# Side-chain swaps in a nanobody designed against a kinesin light chain

A helical surface that mixes hydrophobic side chains with charges of both signs sets a binder two tasks: covering the nonpolar patches and finding partners for the polar groups around them. Here that surface belongs to a kinesin light chain from an unclassified Pseudogymnoascus, possibly a single domain of it, and the binder is a nanobody. All structures and binding effects are computed from models rather than measured.

Target sequence: MANLAATWSQQGRYNKAEQLELQVLDLQKSVLGEKHPDTILAMANLAATYFVQQRYNEAEKLGVDVLSLYQEVLGDKHPDTISAREILMATYKKLGRYDEAKKLESQS

Starting nanobody: EVQLVESGGGVVQPGGSLRLSCVASRIDIDLYYMAWYRQTPGNQRDWLATILGPETIIYADSVKGRFTVSRDNAKNTVYLQMNSLRPEDTALYYCRDDRNGYWGQGTLVTVSS

The two are predicted to dock like this:
Amino acid sequence: MANLAATWSQQGRYNKAEQLELQVLDLQKSVLGEKHPDTILAMANLAATYFVQQRYNEAEKLGVDVLSLYQEVLGDKHPDTISAREILMATYKKLGRYDEAKKLESQS
Amino acid sequence: EVQLVESGGGVVQPGGSLRLSCVASRIDIDLYYMAWYRQTPGNQRDWLATILGPETIIYADSVKGRFTVSRDNAKNTVYLQMNSLRPEDTALYYCRDDRNGYWGQGTLVTVSS
């Protein structure tokens, strides 16, 4: 396919993004705590990176925690909470878990 | 620091089309985690679509089929193509860098006869 070379280049960038995001997440947990909005954002960024890497089980695992924390800390209507919900819905759809995706949609 | 500038808003008739642009600076040419939102007077901002990667775009159900997101990496620009516009699409439209939490200033779209 004409886009194969572009896909390979971007996979390398996502691997580097994952490595950096893991380091940032570890630091922010220790400095800011697990419920700090910046820590939750680092978790959200990592979940999105897993999604783009087609690692949907890893994206789902982290995305559930991200959504729960954003709902608690920022509330359901905050843009970060909305984004986390939509990515988790997309993750469930990629996993074929359409009932779980529909549950999230009805709760929004 | 990231800077986002939206443009392309204006006044259009119902049923019309507009293409919005969001020019980003200081972001890698991989414009992932970019999103579009809109805000009507007296309401919170509504999510419209998110670009997660080169082939991964997710849309809100309210705009699916009418709005299309695309990007031009050479211009570091994300686009929102809006078709079949309705008066309820009247809003201030924002792009957002969801990775870093930065907003643009917004561009106004008015759908009115």

Numbering is sequential along each chain, with no antibody scheme applied. Initially, binder Asp30, Arg96 and Arg99 form salt bridges with target Arg13, Asp80 and Glu21, respectively. CDR2 covers target Phe51 and Ile87, while the framework lies against target Pro79, Ile82 and Glu86. Every swap is made in the binder, and each design is compared with the baseline, the best design so far.

## 1. Y32W and R99K

Combining Y32W in CDR1 with R99K in CDR3 is predicted to be neutral. Lys99 keeps the positive charge, the salt bridge to target Glu21 and the contacts with target Asn45. Neither ring at position 32 engages the target steadily, and binder Tyr37 leaves target Pro79.

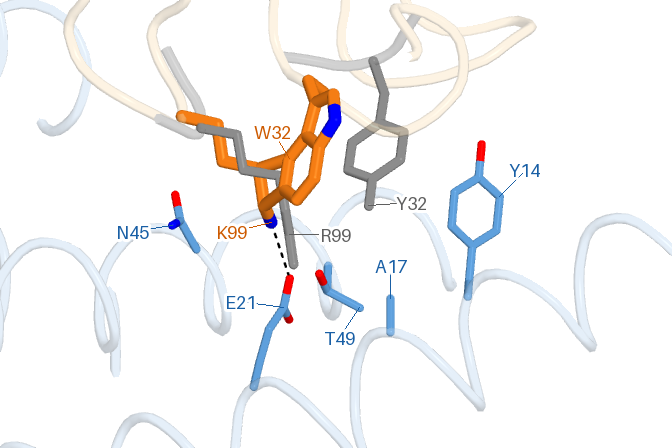
R99K and Y32W are shown with old side chains in gray, new ones in orange, and target Tyr14, Glu21 and Asn45 in blue. Throughout, dashed lines are the polar contacts of just the one model drawn; a bond that most other predictions lack is treated as absent in the text.

## 2. Y32I

Y32I leaves computed binding about level. Ile32 gains packing against target Tyr14, and binder Tyr33 adds a hydrogen bond to the backbone of target Ala48, but these bring no clear advantage.

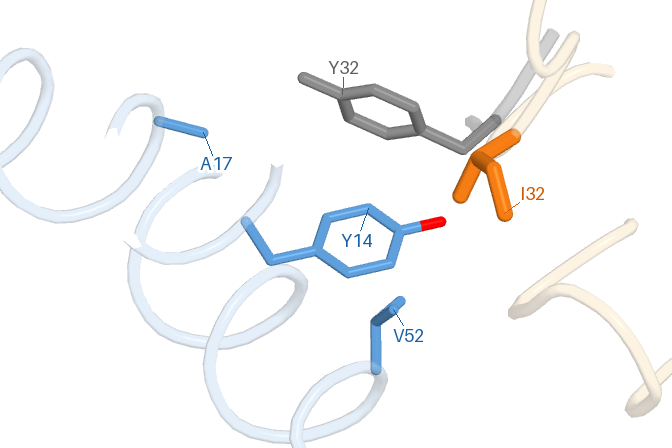
Y32I appears with target Tyr14, Ala17 and Val52.

## 3. I29M and I58V

With I29M in CDR1 and I58V in CDR2, the design underperforms in silico. Originally, Ile29 has no stable partner and Ile58 only grazes target Glu86, Ile87 and Ala90. The variant cannot be placed reliably, so the cause is unclear.

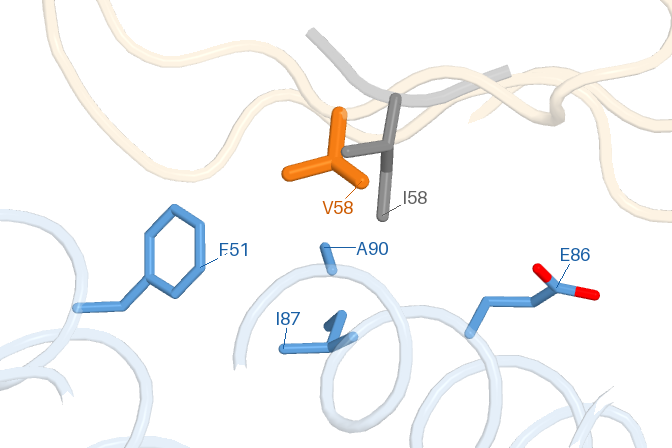
I58V is shown with target Phe51, Glu86, Ile87 and Ala90.

## 4. D30E and Y32V

The predicted effect of the CDR1 swaps D30E and Y32V is negligible. Neither new residue holds a contact, and the salt bridges to target Arg13 and Glu21 both disappear. New packing of binder Thr56 on target Val52 and binder Arg96 on target Pro79 may compensate.

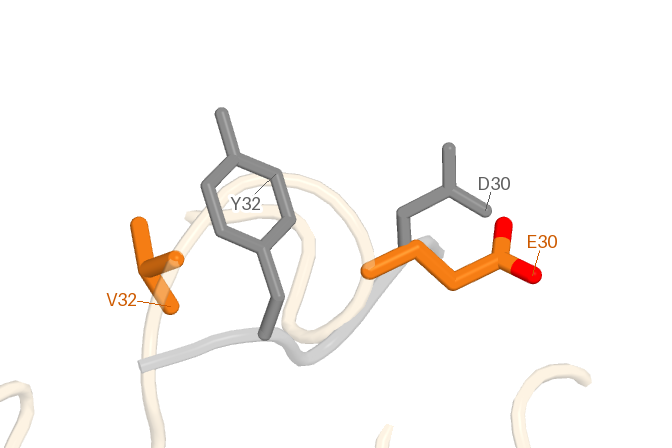
D30E and Y32V are shown with the old binder overlaid on the new pose.

## 5. Y32F and G53D

Predicted binding is essentially unchanged by Y32F with the CDR2 swap G53D. Whereas Gly53 merely brushes target Tyr14 and Val52, Asp53 hydrogen-bonds to that tyrosine. Phe32 finds no lasting partner. The starting nanobody remains the baseline.

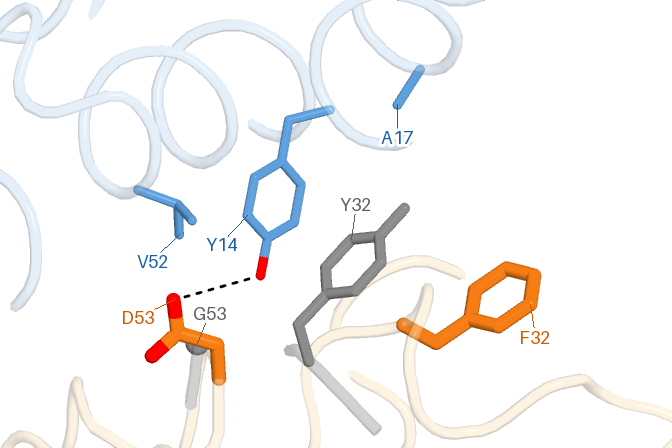
G53D and Y32F appear with target Tyr14, Ala17 and Val52.

## 6. D28I and E55D

Computed binding goes up with D28I in CDR1 and E55D in CDR2, and both swaps enter the baseline. Ile28 gives up a glancing contact with target Arg13, position 55 has no steady partner before or after, and binder Tyr37 loses its packing on target Pro79. These contacts do not explain the gain.

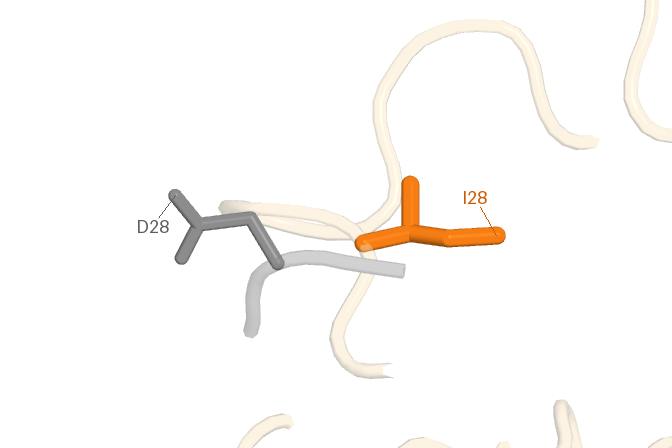
D28I is shown with the old binder superimposed on the new pose.

## 7. I29L and Y32W

Together, I29L and Y32W are predicted to be deleterious. In the new baseline, binder Tyr32 rests against target Tyr14. Trp32 extends this packing to target Ala48 and Val52, and Leu29 firms up a marginal contact with target Arg13. More packing therefore need not mean a better modelled interface.

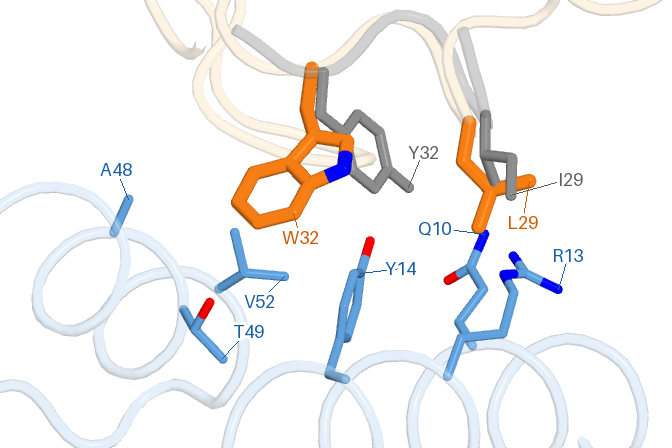
Y32W and I29L appear with target Arg13, Tyr14, Ala48 and Val52.

## 8. D30N and G53I

Predicted binding is far weaker with D30N and G53I. Asn30 removes the charge that pairs with target Arg13, while Ile53 puts a branched side chain in place of a flexible glycine with no steady contact. Either could matter, but no dependable pose emerges.

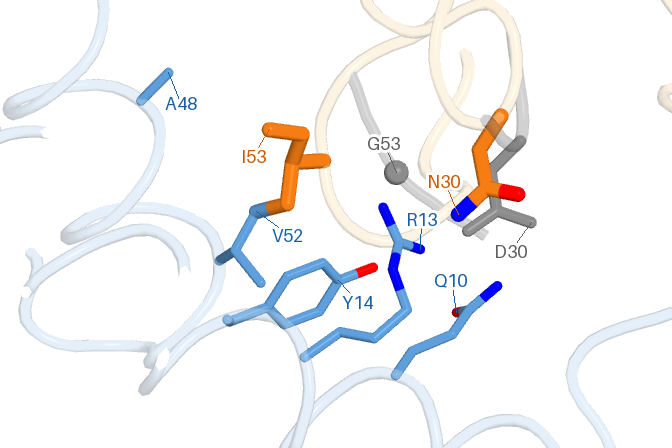
D30N and G53I are shown with target Gln10, Arg13, Tyr14 and Val52.

## 9. I29V and G53R

The design carrying I29V and G53R underperforms badly in silico. The replaced residues make little or no target contact, and the variant's placement is uncertain. A long arginine may fit poorly at position 53, although its effect cannot be separated from that of Val29.

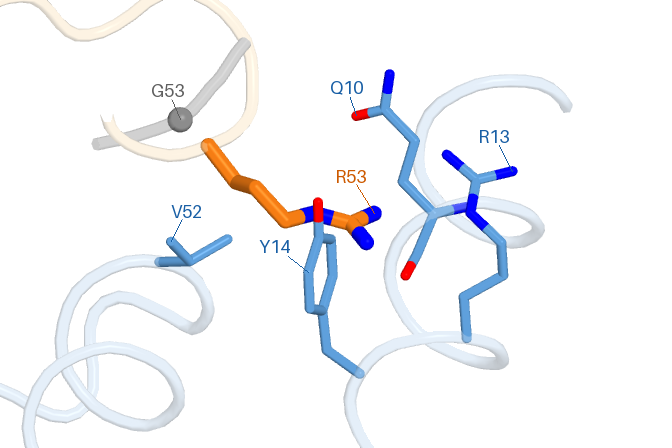
G53R is overlaid on the earlier design's pose, with target Gln10, Arg13, Tyr14 and Val52.

## 10. R96K

R96K alone, in CDR3, makes computed binding go down. Lys96 preserves the salt bridge to target Asp80 but loses arginine's packing against target Pro79. This suggests that the broad, flat guanidinium group offers a useful shape as well as a charge.

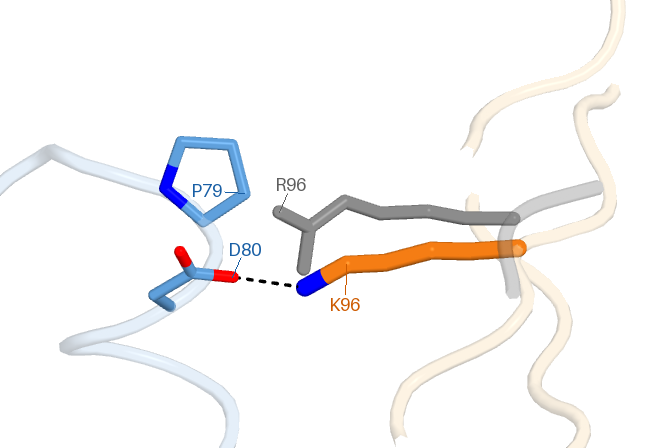
R96K appears with target Pro79 and Asp80.

## 11. Y32N and P54I

For Y32N with the CDR2 swap P54I, the predicted effect is negative. Aromatic packing on target Tyr14 gives way to a faint contact between Asn32 and target Arg13. Ile54 sits more firmly against target Gln10 than proline does, but the pair is still unfavorable.

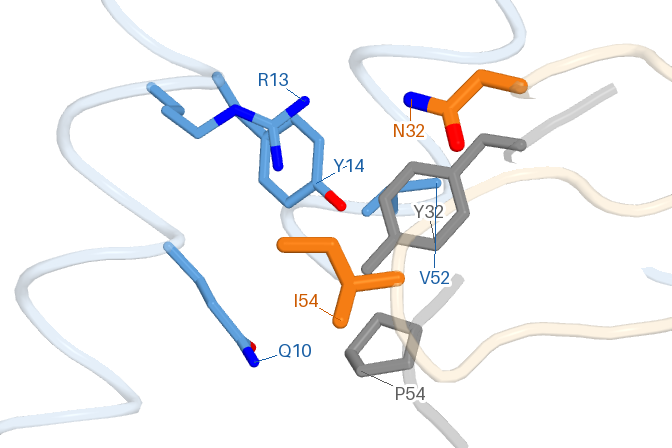
Y32N and P54I are shown with target Gln10, Arg13, Tyr14 and Val52.

## 12. Y32V

On its own, Y32V weakens predicted binding. The short valine loses the packing on target Tyr14 and finds no substitute. That contact is absent in the starting nanobody, which may explain why position 32 tolerates swaps in that background.

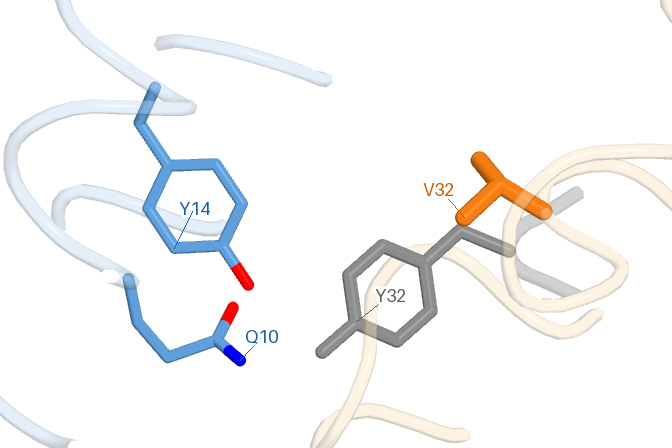
Y32V appears with target Gln10 and Tyr14.

## 13. D30L and Y32V

Pairing D30L with Y32V is predicted to be deleterious. Leu30 trades the salt bridge with target Arg13 for packing on target Asn3, Ala6 and Thr7, and position 32 moves from target Tyr14 to Gln10. Binder Arg99 also loses its bridge to target Glu21. Since Y32V is unfavorable alone, leucine's contribution is uncertain.

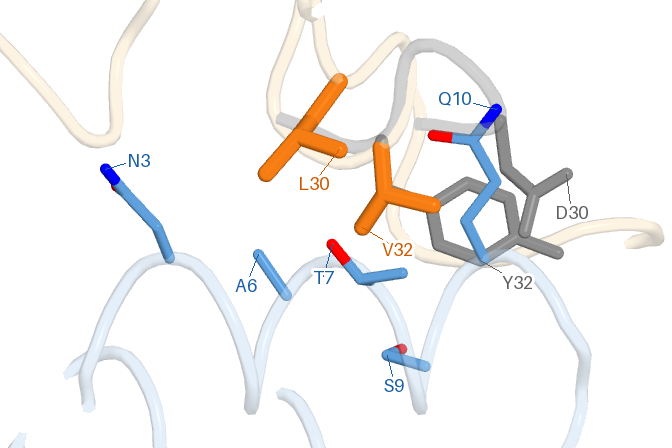
D30L and Y32V appear with target Asn3, Ala6, Thr7 and Gln10, the old binder overlaid on the new pose.

## 14. L52F and G53M

Computed binding goes down sharply with the CDR2 swaps L52F and G53M. Phe52 retains leucine's contacts with target Phe51 and Ile87 and adds Val52, while Met53 makes a backbone hydrogen bond to target Tyr14. The added contacts do not account for the drop, though crowding by adjacent larger residues is possible.

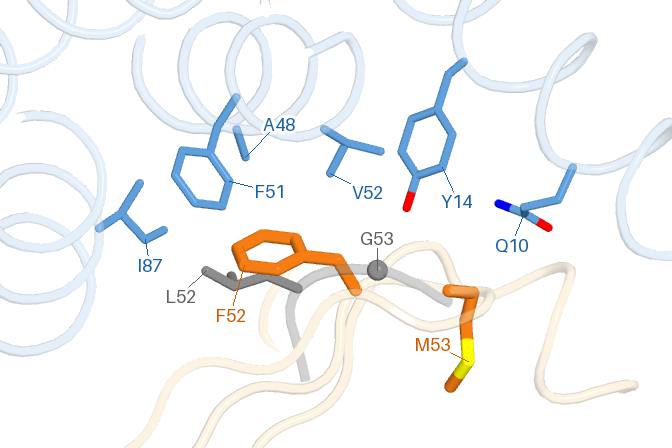
L52F and G53M are shown with target Tyr14, Phe51, Val52 and Ile87.

## 15. D30Y and R99M

The combination of D30Y and R99M underperforms in silico. Both swaps remove charges, and the salt bridges to target Arg13 and Glu21 go with them. Tyr30 has no stable partner, whereas Met99 lies against target Glu21 and makes a backbone hydrogen bond to target Asn45. The whole binder also shifts, complicating any local explanation.

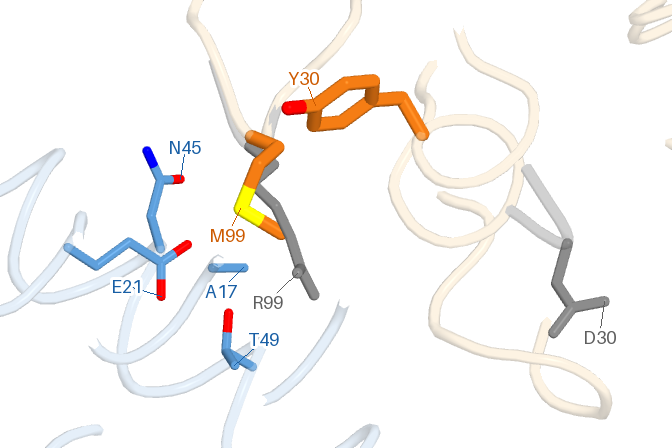
R99M and D30Y appear with target Glu21, Asn45 and Thr49, the old binder superimposed on the new pose.

## 16. D30N and R99K

D30N with R99K has a strongly negative predicted effect. The pose is too uncertain to show what becomes of the bridges to target Arg13 and Glu21. Lys99 is tolerated in design 1 and Asn30 also features in design 8, which casts suspicion on Asn30 without isolating it.

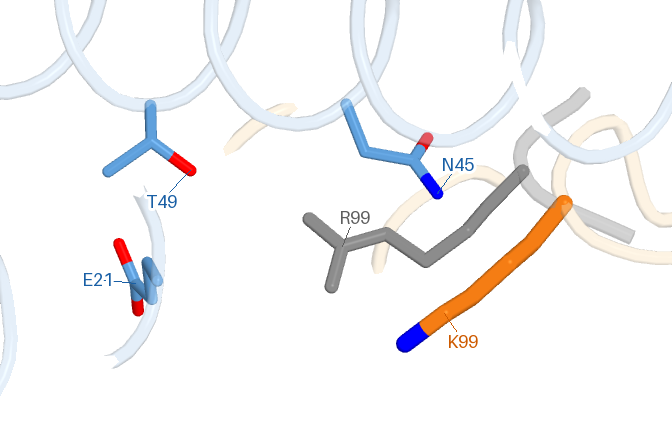
R99K is shown with target Glu21, Asn45 and Thr49.

## 17. Y33V

With Y33V in CDR1, predicted binding is far stronger, and the swap joins the baseline. Tyr33 packs against target Ala48, whereas Val33 only skims target Ala48, Ser83 and Ile87. Meanwhile, binder Tyr37 regains target Pro79 and binder Asp98 settles against target Ser83. Removing the bulky ring plausibly lets the surrounding surfaces fit more closely.

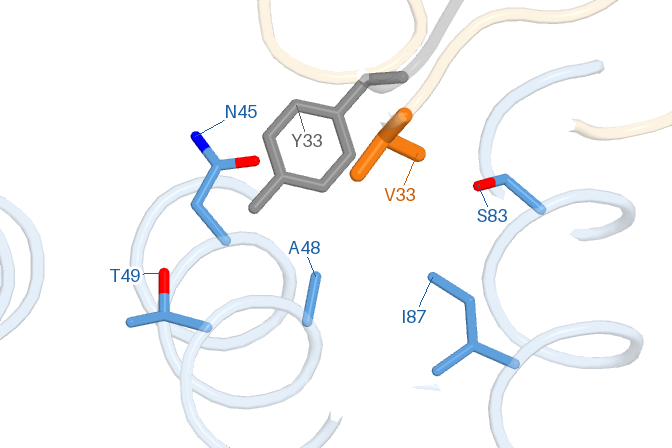
Y33V appears with target Ala48, Ser83 and Ile87.

## 18. L31M and R96L

L31M in CDR1 and R96L are jointly predicted to be highly deleterious. Leu31 has no steady contact in the baseline, whereas Arg96 engages target Pro79 and Asp80. Leucine cannot form the salt bridge, making R96L the likelier cause, but the swaps are not separated and the variant has no reliable pose.

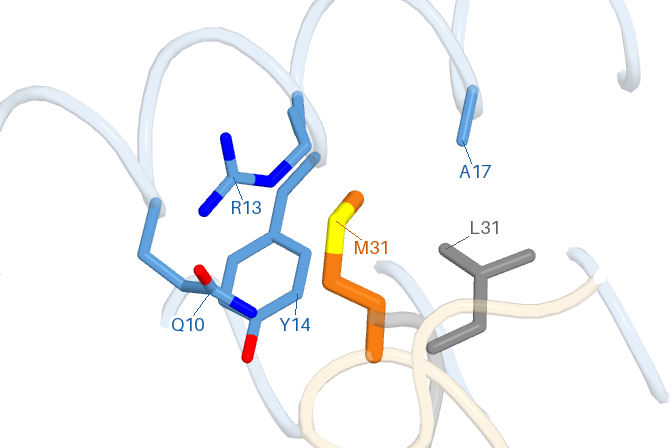
L31M is overlaid on the earlier design's pose, with target Gln10, Arg13, Tyr14 and Ala17.

## 19. I29M and I58H

The design with I29M and I58H outperforms the baseline in silico, and both swaps are kept. Ile58 simply rests on target Glu86, while His58 hydrogen-bonds to target Glu86 and Lys93 and packs against Met89 and Ala90. Able to donate and accept hydrogen bonds, its ring suits this mixed patch. Binder Val33 and Thr50 also gain packing on target Ile87 and Glu86, respectively. Position 29 remains without a steady partner, so His58 is the more plausible contributor, though it is untested alone.

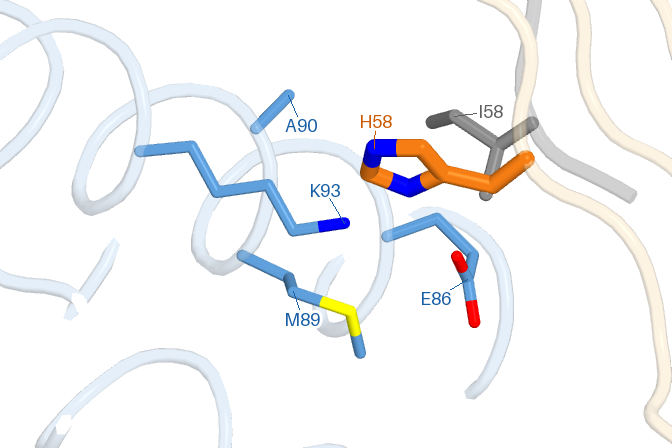
I58H is shown with target Glu86, Met89, Ala90 and Lys93.

## The final design and what the predictions favor

Design 19 is the best overall. It carries D28I, I29M, Y33V, E55D and I58H, its interface is modelled with confidence, and its predicted binding is far stronger than that of the starting nanobody.

Final sequence: EVQLVESGGGVVQPGGSLRLSCVASRIIMDLYVMAWYRQTPGNQRDWLATILGPDTIHYADSVKGRFTVSRDNAKNTVYLQMNSLRPEDTALYYCRDDRNGYWGQGTLVTVSS

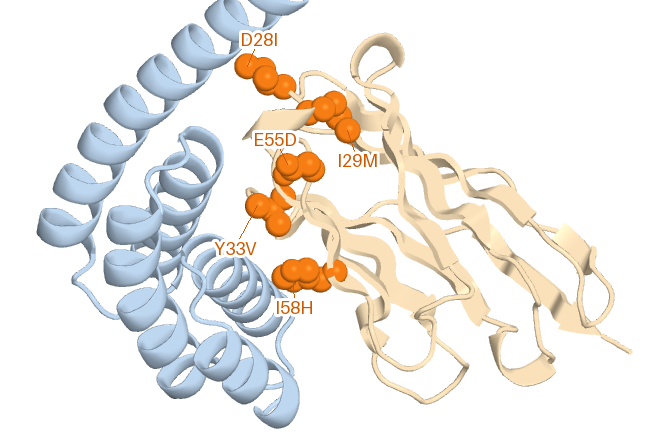
The final complex shows the target in pale blue, the binder in pale orange and the changed side chains as orange spheres.

The predictions favor nonpolar packing supported by matched polar groups. Binder Leu52 and Thr56 cover target Phe51, framework Tyr37 and Trp103 meet target Pro79, and framework Trp47 lies on target Ile82 and Glu86. In CDR3, arginine is preferred to lysine at position 96, opposite target Pro79 and Asp80, while Asp98 hydrogen-bonds to target Ser83 and a positive residue at 99 complements target Glu21.

The clearest predicted gain from a single swap comes from a small hydrophobic residue at binder position 33. The models also favor retaining binder Tyr32 and, less certainly, placing histidine at 58 by target Glu86 and Lys93. An acidic residue appears safest at binder position 30, although its bridge to target Arg13 seems dispensable: in the final model it contacts target Gln10 and Tyr14 instead.

On the evidence of paired swaps, the predictions discourage removing the binder's charges at 30, 96 or 99 and placing isoleucine, methionine or arginine at 53, where glycine or aspartate is tolerated. They favor side chains that fit the available space over bulk that merely adds contacts.